# Covering the strand and loop surface of FadD13 with a three-helix minibinder

## The surface covered

The target is FadD13, a long-chain-fatty-acid–CoA ligase from Actinomycetes, shown here as a chain that may be only one domain of the enzyme. The binder covers a mixed surface: a strand face with a phenylalanine at its edge, a loop of small residues beside it, acidic and arginine patches around both, and a flexible-looking tail rich in proline and alanine. Structures and outcomes alike are computed, with the binding calls resting on how the modelled interfaces score; nothing here is measured.

Target sequence: MYIAGREDDMIVSGGENVFATEVENVLAHHPAIADVGVIGVPDNEFGQRLRAYIQPRDDVAAPTPDEVKAFVRERLERYKTPRDVVFVNSLPRNPTGKLLRSRLHQFDETTTPSAAPPGLAAGGKPE

Starting binder sequence: SIKKIIRILKKDIEKLEEYKKKLKKALKKGVKYSKEEIRITASNINFSFEQVINLVKKLMKKGEVKIARKLLKKAIKIYKKILKILKKLRKMQ

The two are predicted to dock like this:
């Protein structure tokens, strides 16, 4: 029997229990997604809301946030659809491949978008 | 392949255009976004633009400088417009 997730992967959203791994497993089947991580984040109305961090594949065009949401909505109950979709270059995993969920919040703590265009320093980030 | 890179690059530019159109429509309708919604949207737009830059660099490395510059110019024009719209949406918060 396959367990949908572990106890520390459970998110309570609007009184509904959601295992992060169930949503992650669905999104992992998306042909344009290379990797995915899902967490609950604080929400004033629901207690928590689902946030998906998506690493798109390099060899196809990335999906839009609405396409990511639609993919889940078509396959799982509506309350399991991520409200937030955040694209990232890579997900934090330990050497055994385990997702380090506690480190995902760091993508949310980056500075507000710059008014200047992104620099030509791709791969050489200042920080 | 070069043809595949160009196809993906054109699609990524189309997605930037879709971001621009959606934000422009929201601004016209007076839709209020939370600060967090704007931050996430801006992050995703910057990610999309960096993907364009990466593909442009790949084309230039393969000697396709003329088409790479043409597509980059188009993407920069769209991105600059998006930044103006985001600035206006932030003021509406």
């Amino acid at each position: 029997m396959y367990i949908a997730g572990r106890e520390d992967d459970m998110i309570v959203s609007g009184g509904e229990n959601v295992f992060a791994t169930e949503v992650e497993n669905v999104l992992a089947h998306h042909p344009a997604i290379a990797d995915v991580g899902v967490i609950g984040v604080p929400d004033n109305e629901f207690g928590q809301r689902l946030r998906a961090y998506i690493q798109p594949r390099d060899d196809v065009a990335a999906p839009t946030p609405d396409e990511v949401k639609a993919f889940v909505r078509e396959r799982l109950e509506r309350y399991k659809t991520p409200r937030d979709v955040v694209f990232v270059n890579s997900l934090p995993r330990n050497p055994t491949g385990k997702l380090l969920r506690s480190r995902l919040h760091q993508f949310d703590e980056t500075t507000t978008p710059s008014a200047a265009p992104p620099g030509l320093a791709a791969g050489g980030k200042p920080e | 392949s070069i043809k595949k890179i160009i196809r993906i690059l054109k699609k990524d530019i189309e997605k930037l255009e879709e971001y621009k159109k959606k934000l422009k429509k929201a601004l016209k309708k007076g839709v209020k976004y939370s600060k967090e919604e704007i931050r996430i949207t801006a992050s995703n737009i910057n990610f999309s633009f960096e993907q364009v830059i990466n593909l442009v660099k790949k084309l230039m490395k393969k000697g396709e400088v003329k088409i790479a510059r043409k597509l980059l110019k188009k993407a920069i024009k769209i991105y600059k417009k998006i930044l103006k719209i985001l600035k206006k949406l932030r003021k509406m918060q």

In the starting model, binder helix 1 lies along the target loop from D59 to T64. I8 packs against D59 and V60, K15 hydrogen-bonds to the backbone of A62, and K22 pairs with D66. Helix 2 crosses the strands: N44 hydrogen-bonds to the backbone of V85 and F87, F47 packs against P56, F87, V88 and N89, E36 pairs with target R49 and R51, and R39 hydrogen-bonds to the backbone of D108. Helix 3 meets the tail through Y79 and L83. Each variant below is built on the running best, which changes only where the text says so.

## Helix 2 and the strand edge at F87

The first variant combines Y19I on helix 1 with K57M on helix 2. The change seems to hurt, with a large predicted loss. Y19 makes only marginal contact with target P65 and F87, and K57 has no steady partner. The variant has no reliable modelled placement, and the old contacts do not explain so large a drop.

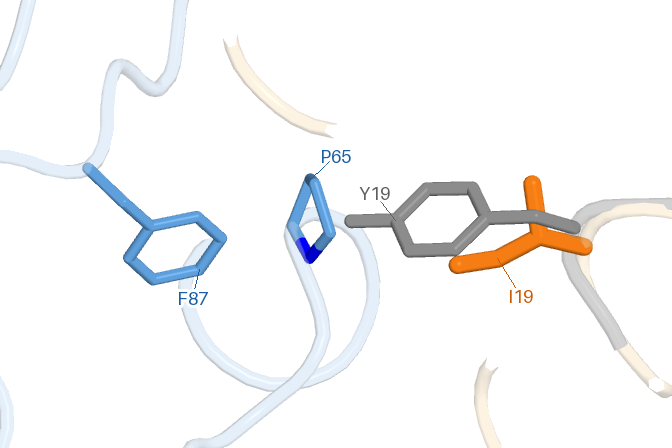
Close-up of Y19I laid onto the earlier design's pose, with the old side chain gray, the new one orange, and target P65 and F87 blue. Only one of the repeated predictions is pictured each time, with dashes for its possible hydrogen bonds; the text counts only contacts that most of the models share.

The next variant carries N44Q and E50I, both on helix 2. In it, recognition of the target is predicted to be far poorer than in the running best. N44 holds the backbone of V85 and F87, while E50 packs on P118 in the tail. No trustworthy pose emerges. Glutamine keeps the amide but is longer, which may spoil the fit at position 44, though E50I could share the blame.

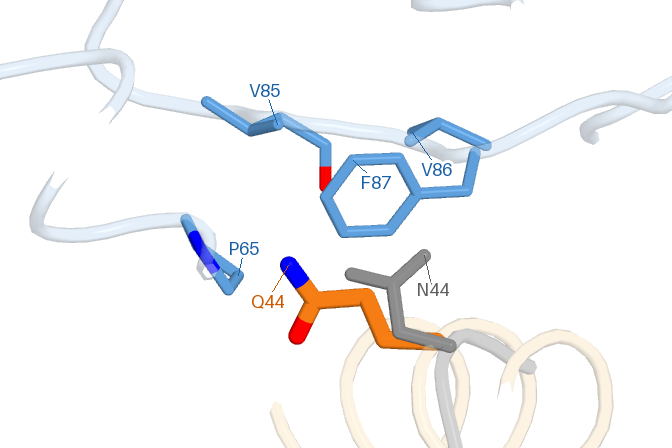
Close-up of N44Q laid onto the earlier design's pose, with target P65, V85, V86 and F87 drawn.

F47L is then paired with K57D. Under these mutations, binding to the target is modelled as far worse. F47 fills the space between P56, F87, V88 and N89, whereas K57 touches nothing steadily. The model does not settle on an interface for the variant. Leucine is smaller and lacks the aromatic ring, a likely handicap against this nonpolar patch.

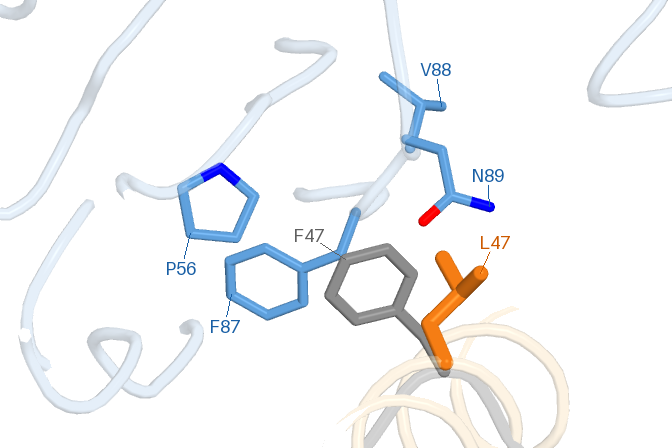
Close-up of F47L laid onto the earlier design's pose, with target P56, F87, V88 and N89 drawn.

A different replacement at the same position, F47M, comes with A42V. Applied to the running best, the pair is expected to disfavor binding strongly. A42 packs on P113 of the target, and F47 keeps the contacts just described. Again the predicted placement is unreliable. Methionine is nonpolar but not aromatic, so it may replace the phenylalanine poorly; the effect of A42V cannot be separated.

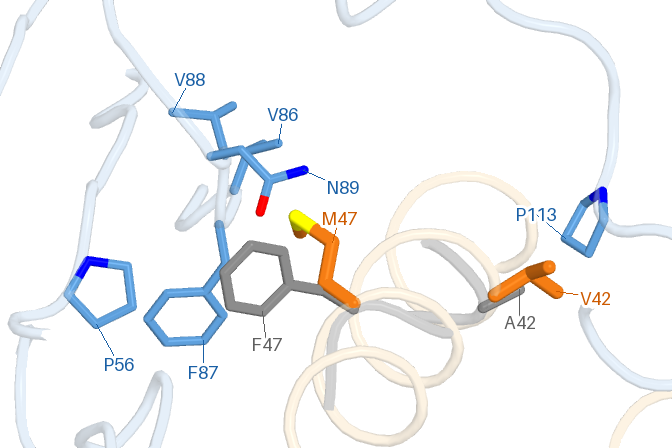
Close-up of F47M and A42V laid onto the earlier design's pose, with target P56, V86, F87, V88, N89 and P113 drawn.

## From the small-residue loop to the tail

On helix 1, I8V and K15A are made together. As for this pair, the binder ends up binding much worse in the prediction. I8 packs on D59 and V60; K15 packs on A62 and T64 and hydrogen-bonds to the backbone of A62. The variant's pose is too uncertain to show what replaces them. Alanine cannot make the lysine's side-chain hydrogen bond, which probably matters more than the small trim at I8.

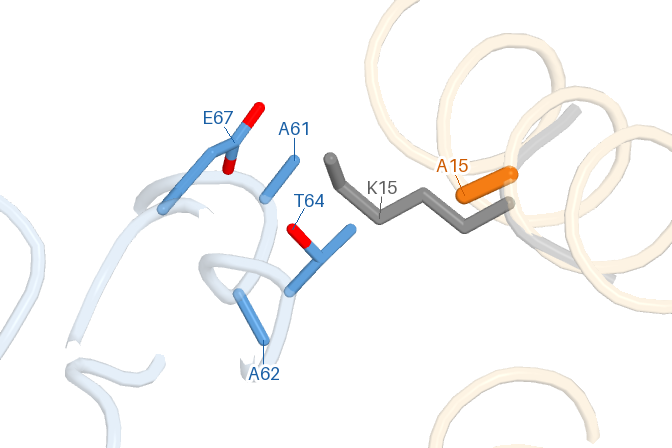
Close-up of K15A laid onto the earlier design's pose, with target A61, A62, T64 and E67 drawn.

S43E and Q51M sit on helix 2. The change seems to hurt, again by a large predicted margin. S43 has no steady contact with the target, and Q51 only grazes N89. With no dependable pose for the variant and so little contact beforehand, the interface offers no clear reason for the loss.

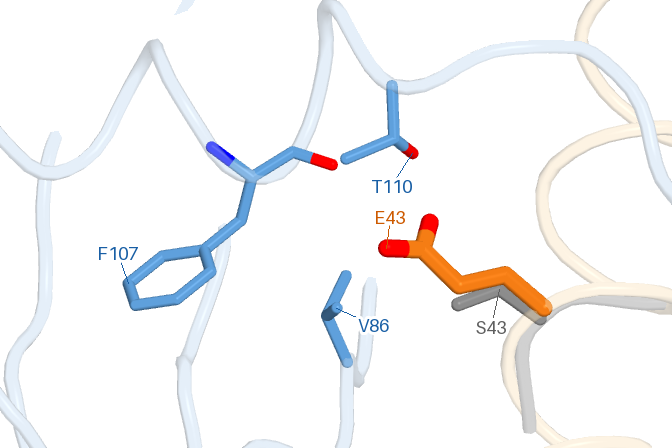
Close-up of S43E laid onto the earlier design's pose, with target V86, F107 and T110 drawn.

The next variant joins K22L on helix 1 to L83I on helix 3. In it, recognition of the target is predicted to be poorer than in the running best. K22 loses its salt bridge with D66, and L22 finds no steady contact, while I83 still packs on A115 as L83 did. The lost charge pairing is the likelier cause, although the two mutations are not tested apart.

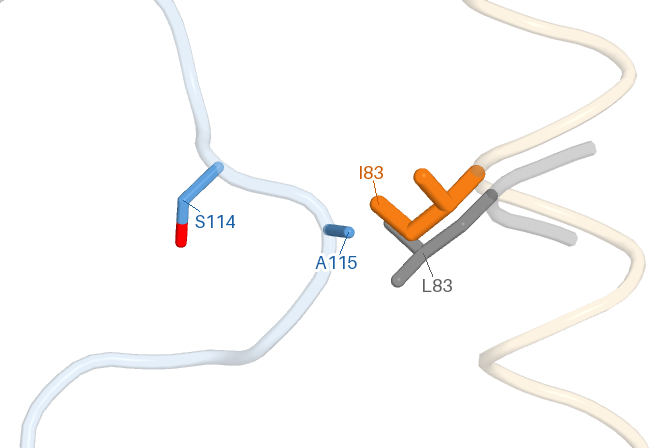
Close-up of L83I, with target S114 and A115 drawn.

Y19I returns, now paired with E50N. Under these mutations, binding to the target is predicted to be better, and both are carried forward into a new running best. I19 has no steady contact, and N50 only brushes P118, where E50 had packed. E36 also no longer sits close to the like-charged D84. The thinner contacts do not explain the gain, but they do show that Y19I is not harmful in every combination.

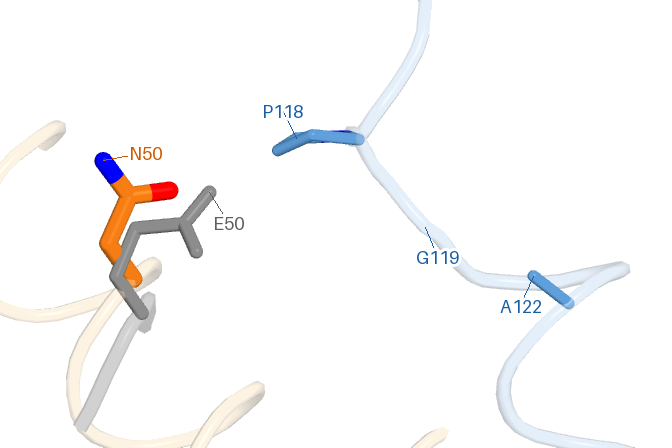
Close-up of E50N, with target P118, G119 and A122 drawn.

Q51R and I53L are neighboring changes on helix 2. Applied to the running best, they are expected to favor binding, and this variant becomes the running best in turn. Q51 had only grazed N89; binder R51 forms a salt bridge with D58, hydrogen-bonds to the backbone of R57 and V60, and packs on A62. I53 loses a faint contact with P118 on becoming leucine. The arginine's positive charge suits acidic D58, a plausible source of the gain, though the pose also shifts and I53L is not isolated.

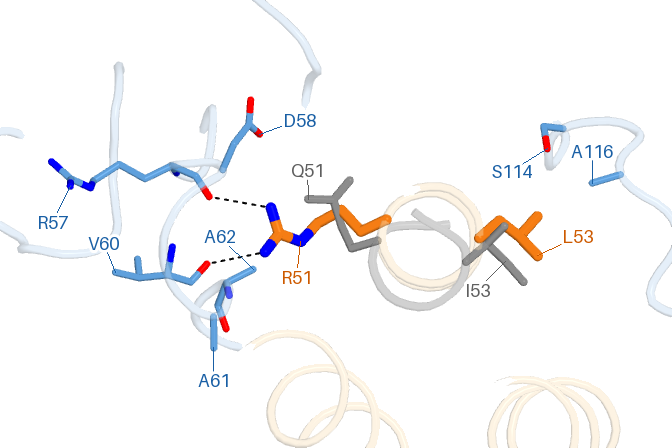
Close-up of Q51R and I53L, with target R57, D58, V60, A61, A62, S114 and A116 drawn.

## Along the proline- and alanine-rich tail

N46H on helix 2 is combined with K80I on helix 3. As for this pair, the binder ends up binding about as well as before in the prediction, so the running best stands. Neither original residue has a steady target contact. H46 gains only a light touch on P113 and A115, and I80 gains nothing, consistent with the flat result.

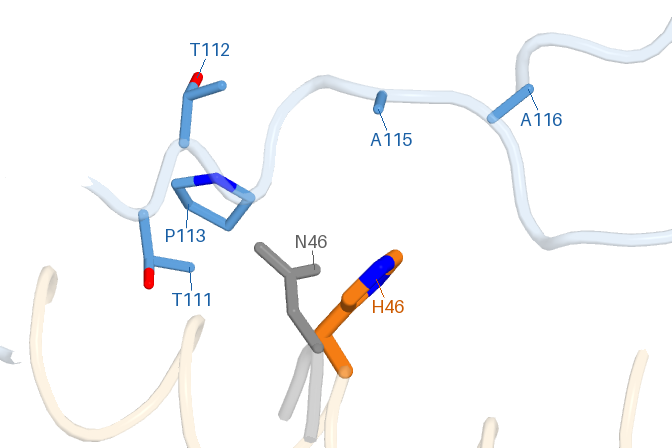
Close-up of N46H, with target T111, T112, P113, A115 and A116 drawn.

N50L and K73L add two nonpolar side chains, one on helix 2 and one on helix 3. The change seems to do nothing to predicted binding, and it is not carried forward. Neither position has a steady contact before or after, even though the pose shifts. Added greasiness probably counts for little where it meets no partner.

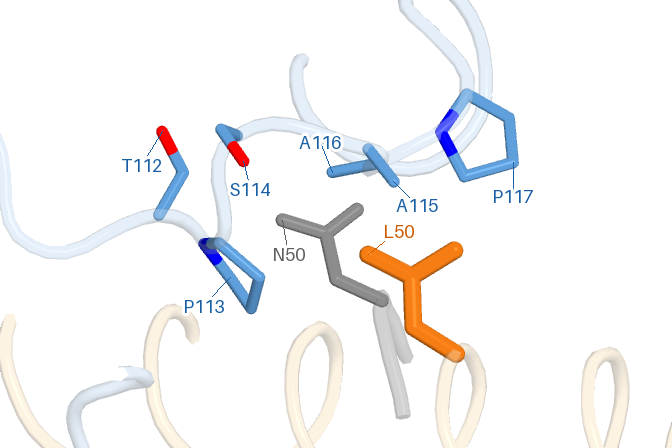
Close-up of N50L, with target T112, P113, S114, A115, A116 and P117 drawn.

## The strand face and its charged rim

I40Y and N44E both face the strands from helix 2. In this variant, recognition of the target is predicted to be far poorer than in the running best. I40 packs on D84 and V86, and N44 hydrogen-bonds to the backbone of V85 and F87. The new pose cannot be relied on. Glutamate replaces a neutral amide with a longer, charged group, a likely problem at position 44, but the bulkier tyrosine may contribute.

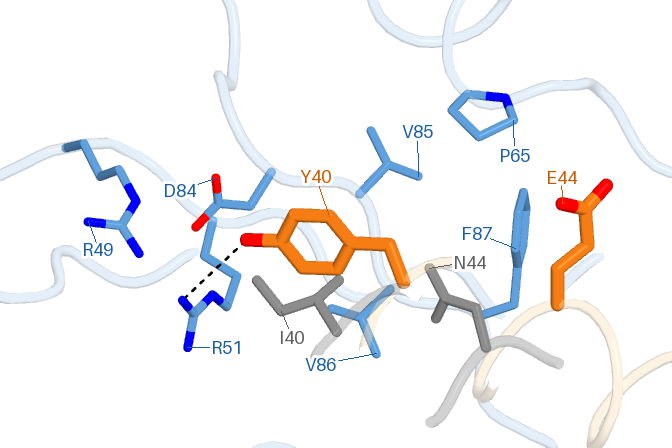
Close-up of I40Y and N44E, with target R49, R51, P65, D84, V85, V86 and F87 drawn.

E36R reverses a charge, and F47L accompanies it. Under these mutations, binding to the target is modelled as worse. E36 had paired with target R51; R36 instead pairs with D84 but also crowds the like-charged R49. L47 keeps F87 and V88 but loses P56 and N89. The smaller side chain at 47 probably costs packing, while the mixed charge contacts leave the share due to E36R unclear.

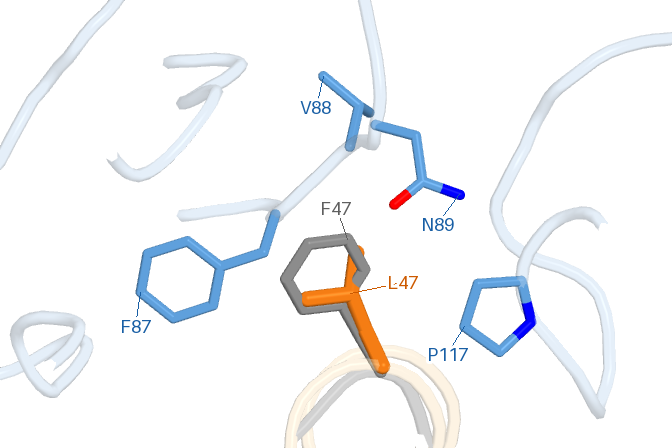
Close-up of F47L with the old binder laid onto the new pose, and target F87, V88, N89 and P117 drawn.

E36T, by contrast, removes the charge, and comes with K73A. Applied to the running best, the pair is predicted to be binding-neutral. T36 only lightly touches R49 and R51 of the target, and position 73 remains without a contact. The pose shifts, yet the lost salt bridge has no visible cost, suggesting that this pairing is not essential.

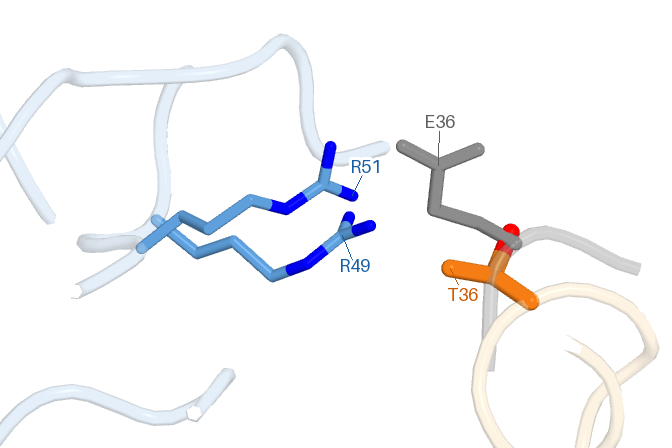
Close-up of E36T, with target R49 and R51 drawn.

L72I and I76R are both on helix 3. As for these mutations, the binder ends up with predicted binding about equal to that of the running best. Position 72 has no steady contact in either form, and R76 merely reaches L120 and G123 in the tail. Neither of those residues offers the arginine an opposite charge, which may be why the new contact adds little.

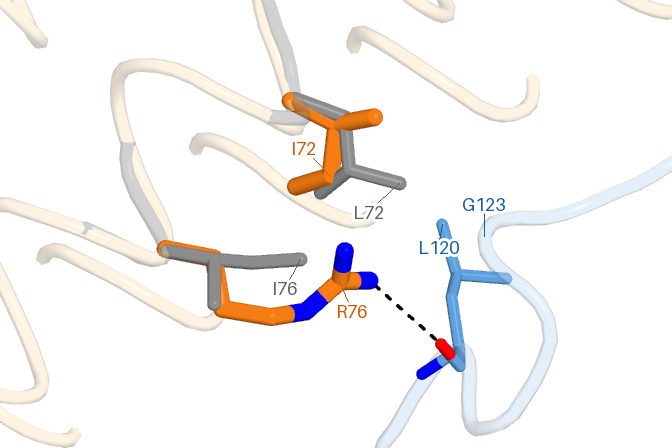
Close-up of I76R and L72I with the old binder laid onto the new pose, and target L120 and G123 drawn.

## Both helices around F87

R39A and N44R alter two polar contacts of helix 2. The change seems to hurt, with a large predicted loss. In the running best, R39 forms a salt bridge with D108 and hydrogen-bonds to its backbone, while N44 holds V85 and F87. No firm pose is predicted for the variant. Alanine can supply neither the charge nor the side-chain hydrogen bond of R39, and arginine is much larger than asparagine; either mutation could be costly.

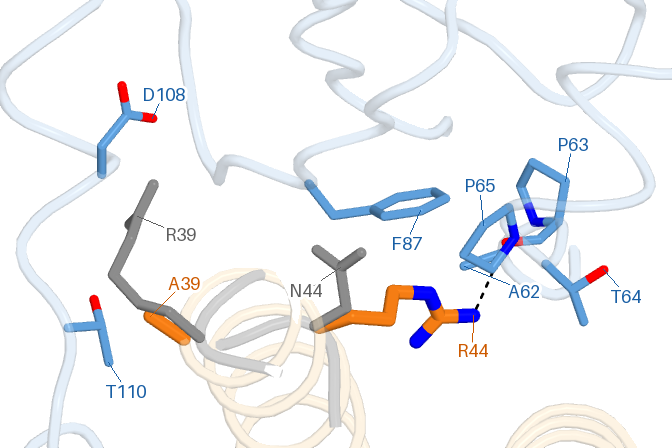
Close-up of N44R and R39A, with target A62, P63, T64, P65, F87, D108 and T110 drawn.

N46L and F47L place adjacent leucines on helix 2. In this variant, recognition of the target is predicted to be far poorer than in the running best. L46 gains a faint touch on P113, but L47 again keeps only F87 and V88, and the shifted pose loses the salt bridge between binder R51 and D58. The slight new contact probably cannot repay those losses.

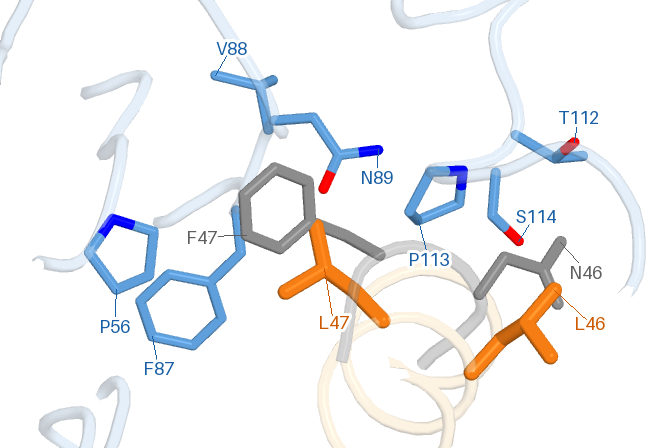
Close-up of F47L and N46L, with target P56, F87, V88, N89, T112, P113 and S114 drawn.

K15V and N44M replace polar side chains on both helices. Under these mutations, binding to the target is modelled as far worse. V15 still packs on T64 but loses the hydrogen bond to the backbone of A62 and the salt bridge with E67. M44 still packs on F87 but gives up both backbone hydrogen bonds. As the pose shifts, K11 gains a salt bridge with E67, which does not appear to compensate. Nonpolar packing alone seems insufficient at these two positions.

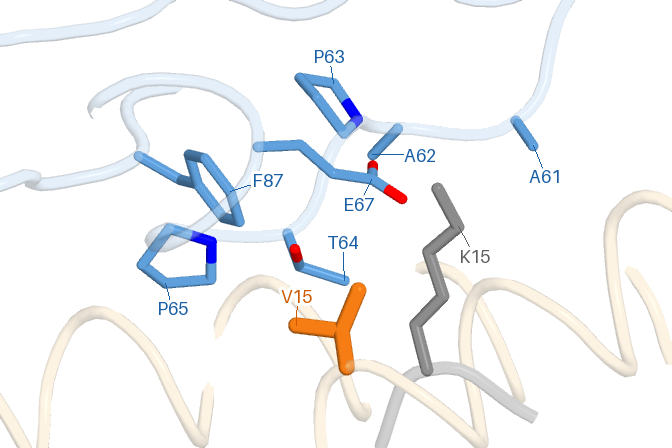
Close-up of K15V, with target A61, A62, P63, T64, P65, E67 and F87 drawn.

## The resulting design

The overall best is the design carrying Y19I, E50N, Q51R and I53L, and its predicted binding is far better than that of the starting design. Its modelled interface is confident, keeping N44 and F47 on the strand edge, K15 and K22 on the acidic loop side, and adding binder R51 at D58.

Final binder sequence: SIKKIIRILKKDIEKLEEIKKKLKKALKKGVKYSKEEIRITASNINFSFNRVLNLVKKLMKKGEVKIARKLLKKAIKIYKKILKILKKLRKMQ

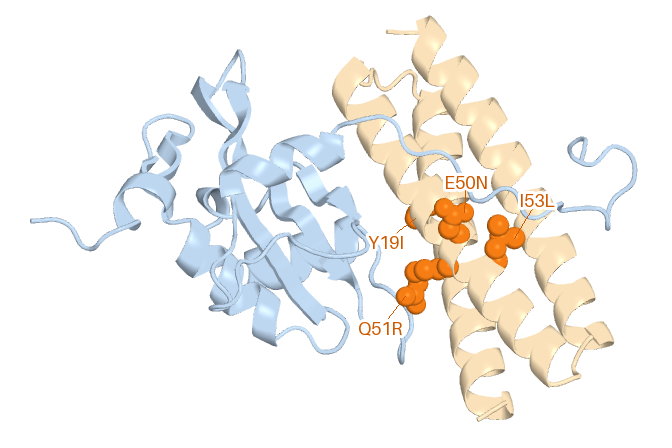
The whole final complex, with the target pale blue, the binder pale orange, and the side chains that differ from the start shown as orange spheres.

## What this target wants from a binder

The predictions favor a short, neutral amide at position 44, where asparagine reaches the backbone of V85 and F87. Glutamine, glutamate, arginine and methionine all accompany large predicted losses, though always with a second mutation. At position 47 they favor phenylalanine against P56, F87, V88 and N89; every leucine or methionine variant is predicted to be worse, also in company.

Around the acidic residues, positive side chains look best: lysine at 15 for the A62 backbone and E67, lysine at 22 for D66, and arginine at 39 for D108. Arginine at 51 suits D58 and the nearby loop backbone, with some credit possibly due to I53L. Position 36 is more forgiving, since threonine appears tolerated, but arginine there is doubtful beside target R49.

Changes at 46, 50, 72, 73, 76 and 80 that gain little or no contact mostly leave predicted binding level, so the tail seems a poor place to seek gains by adding greasy or charged groups. The main things to avoid are shrinking F47, lengthening or stripping the amide at 44, and removing the positive charges that face D58, D66, E67 and D108. Whether any of these designs really binds remains unknown.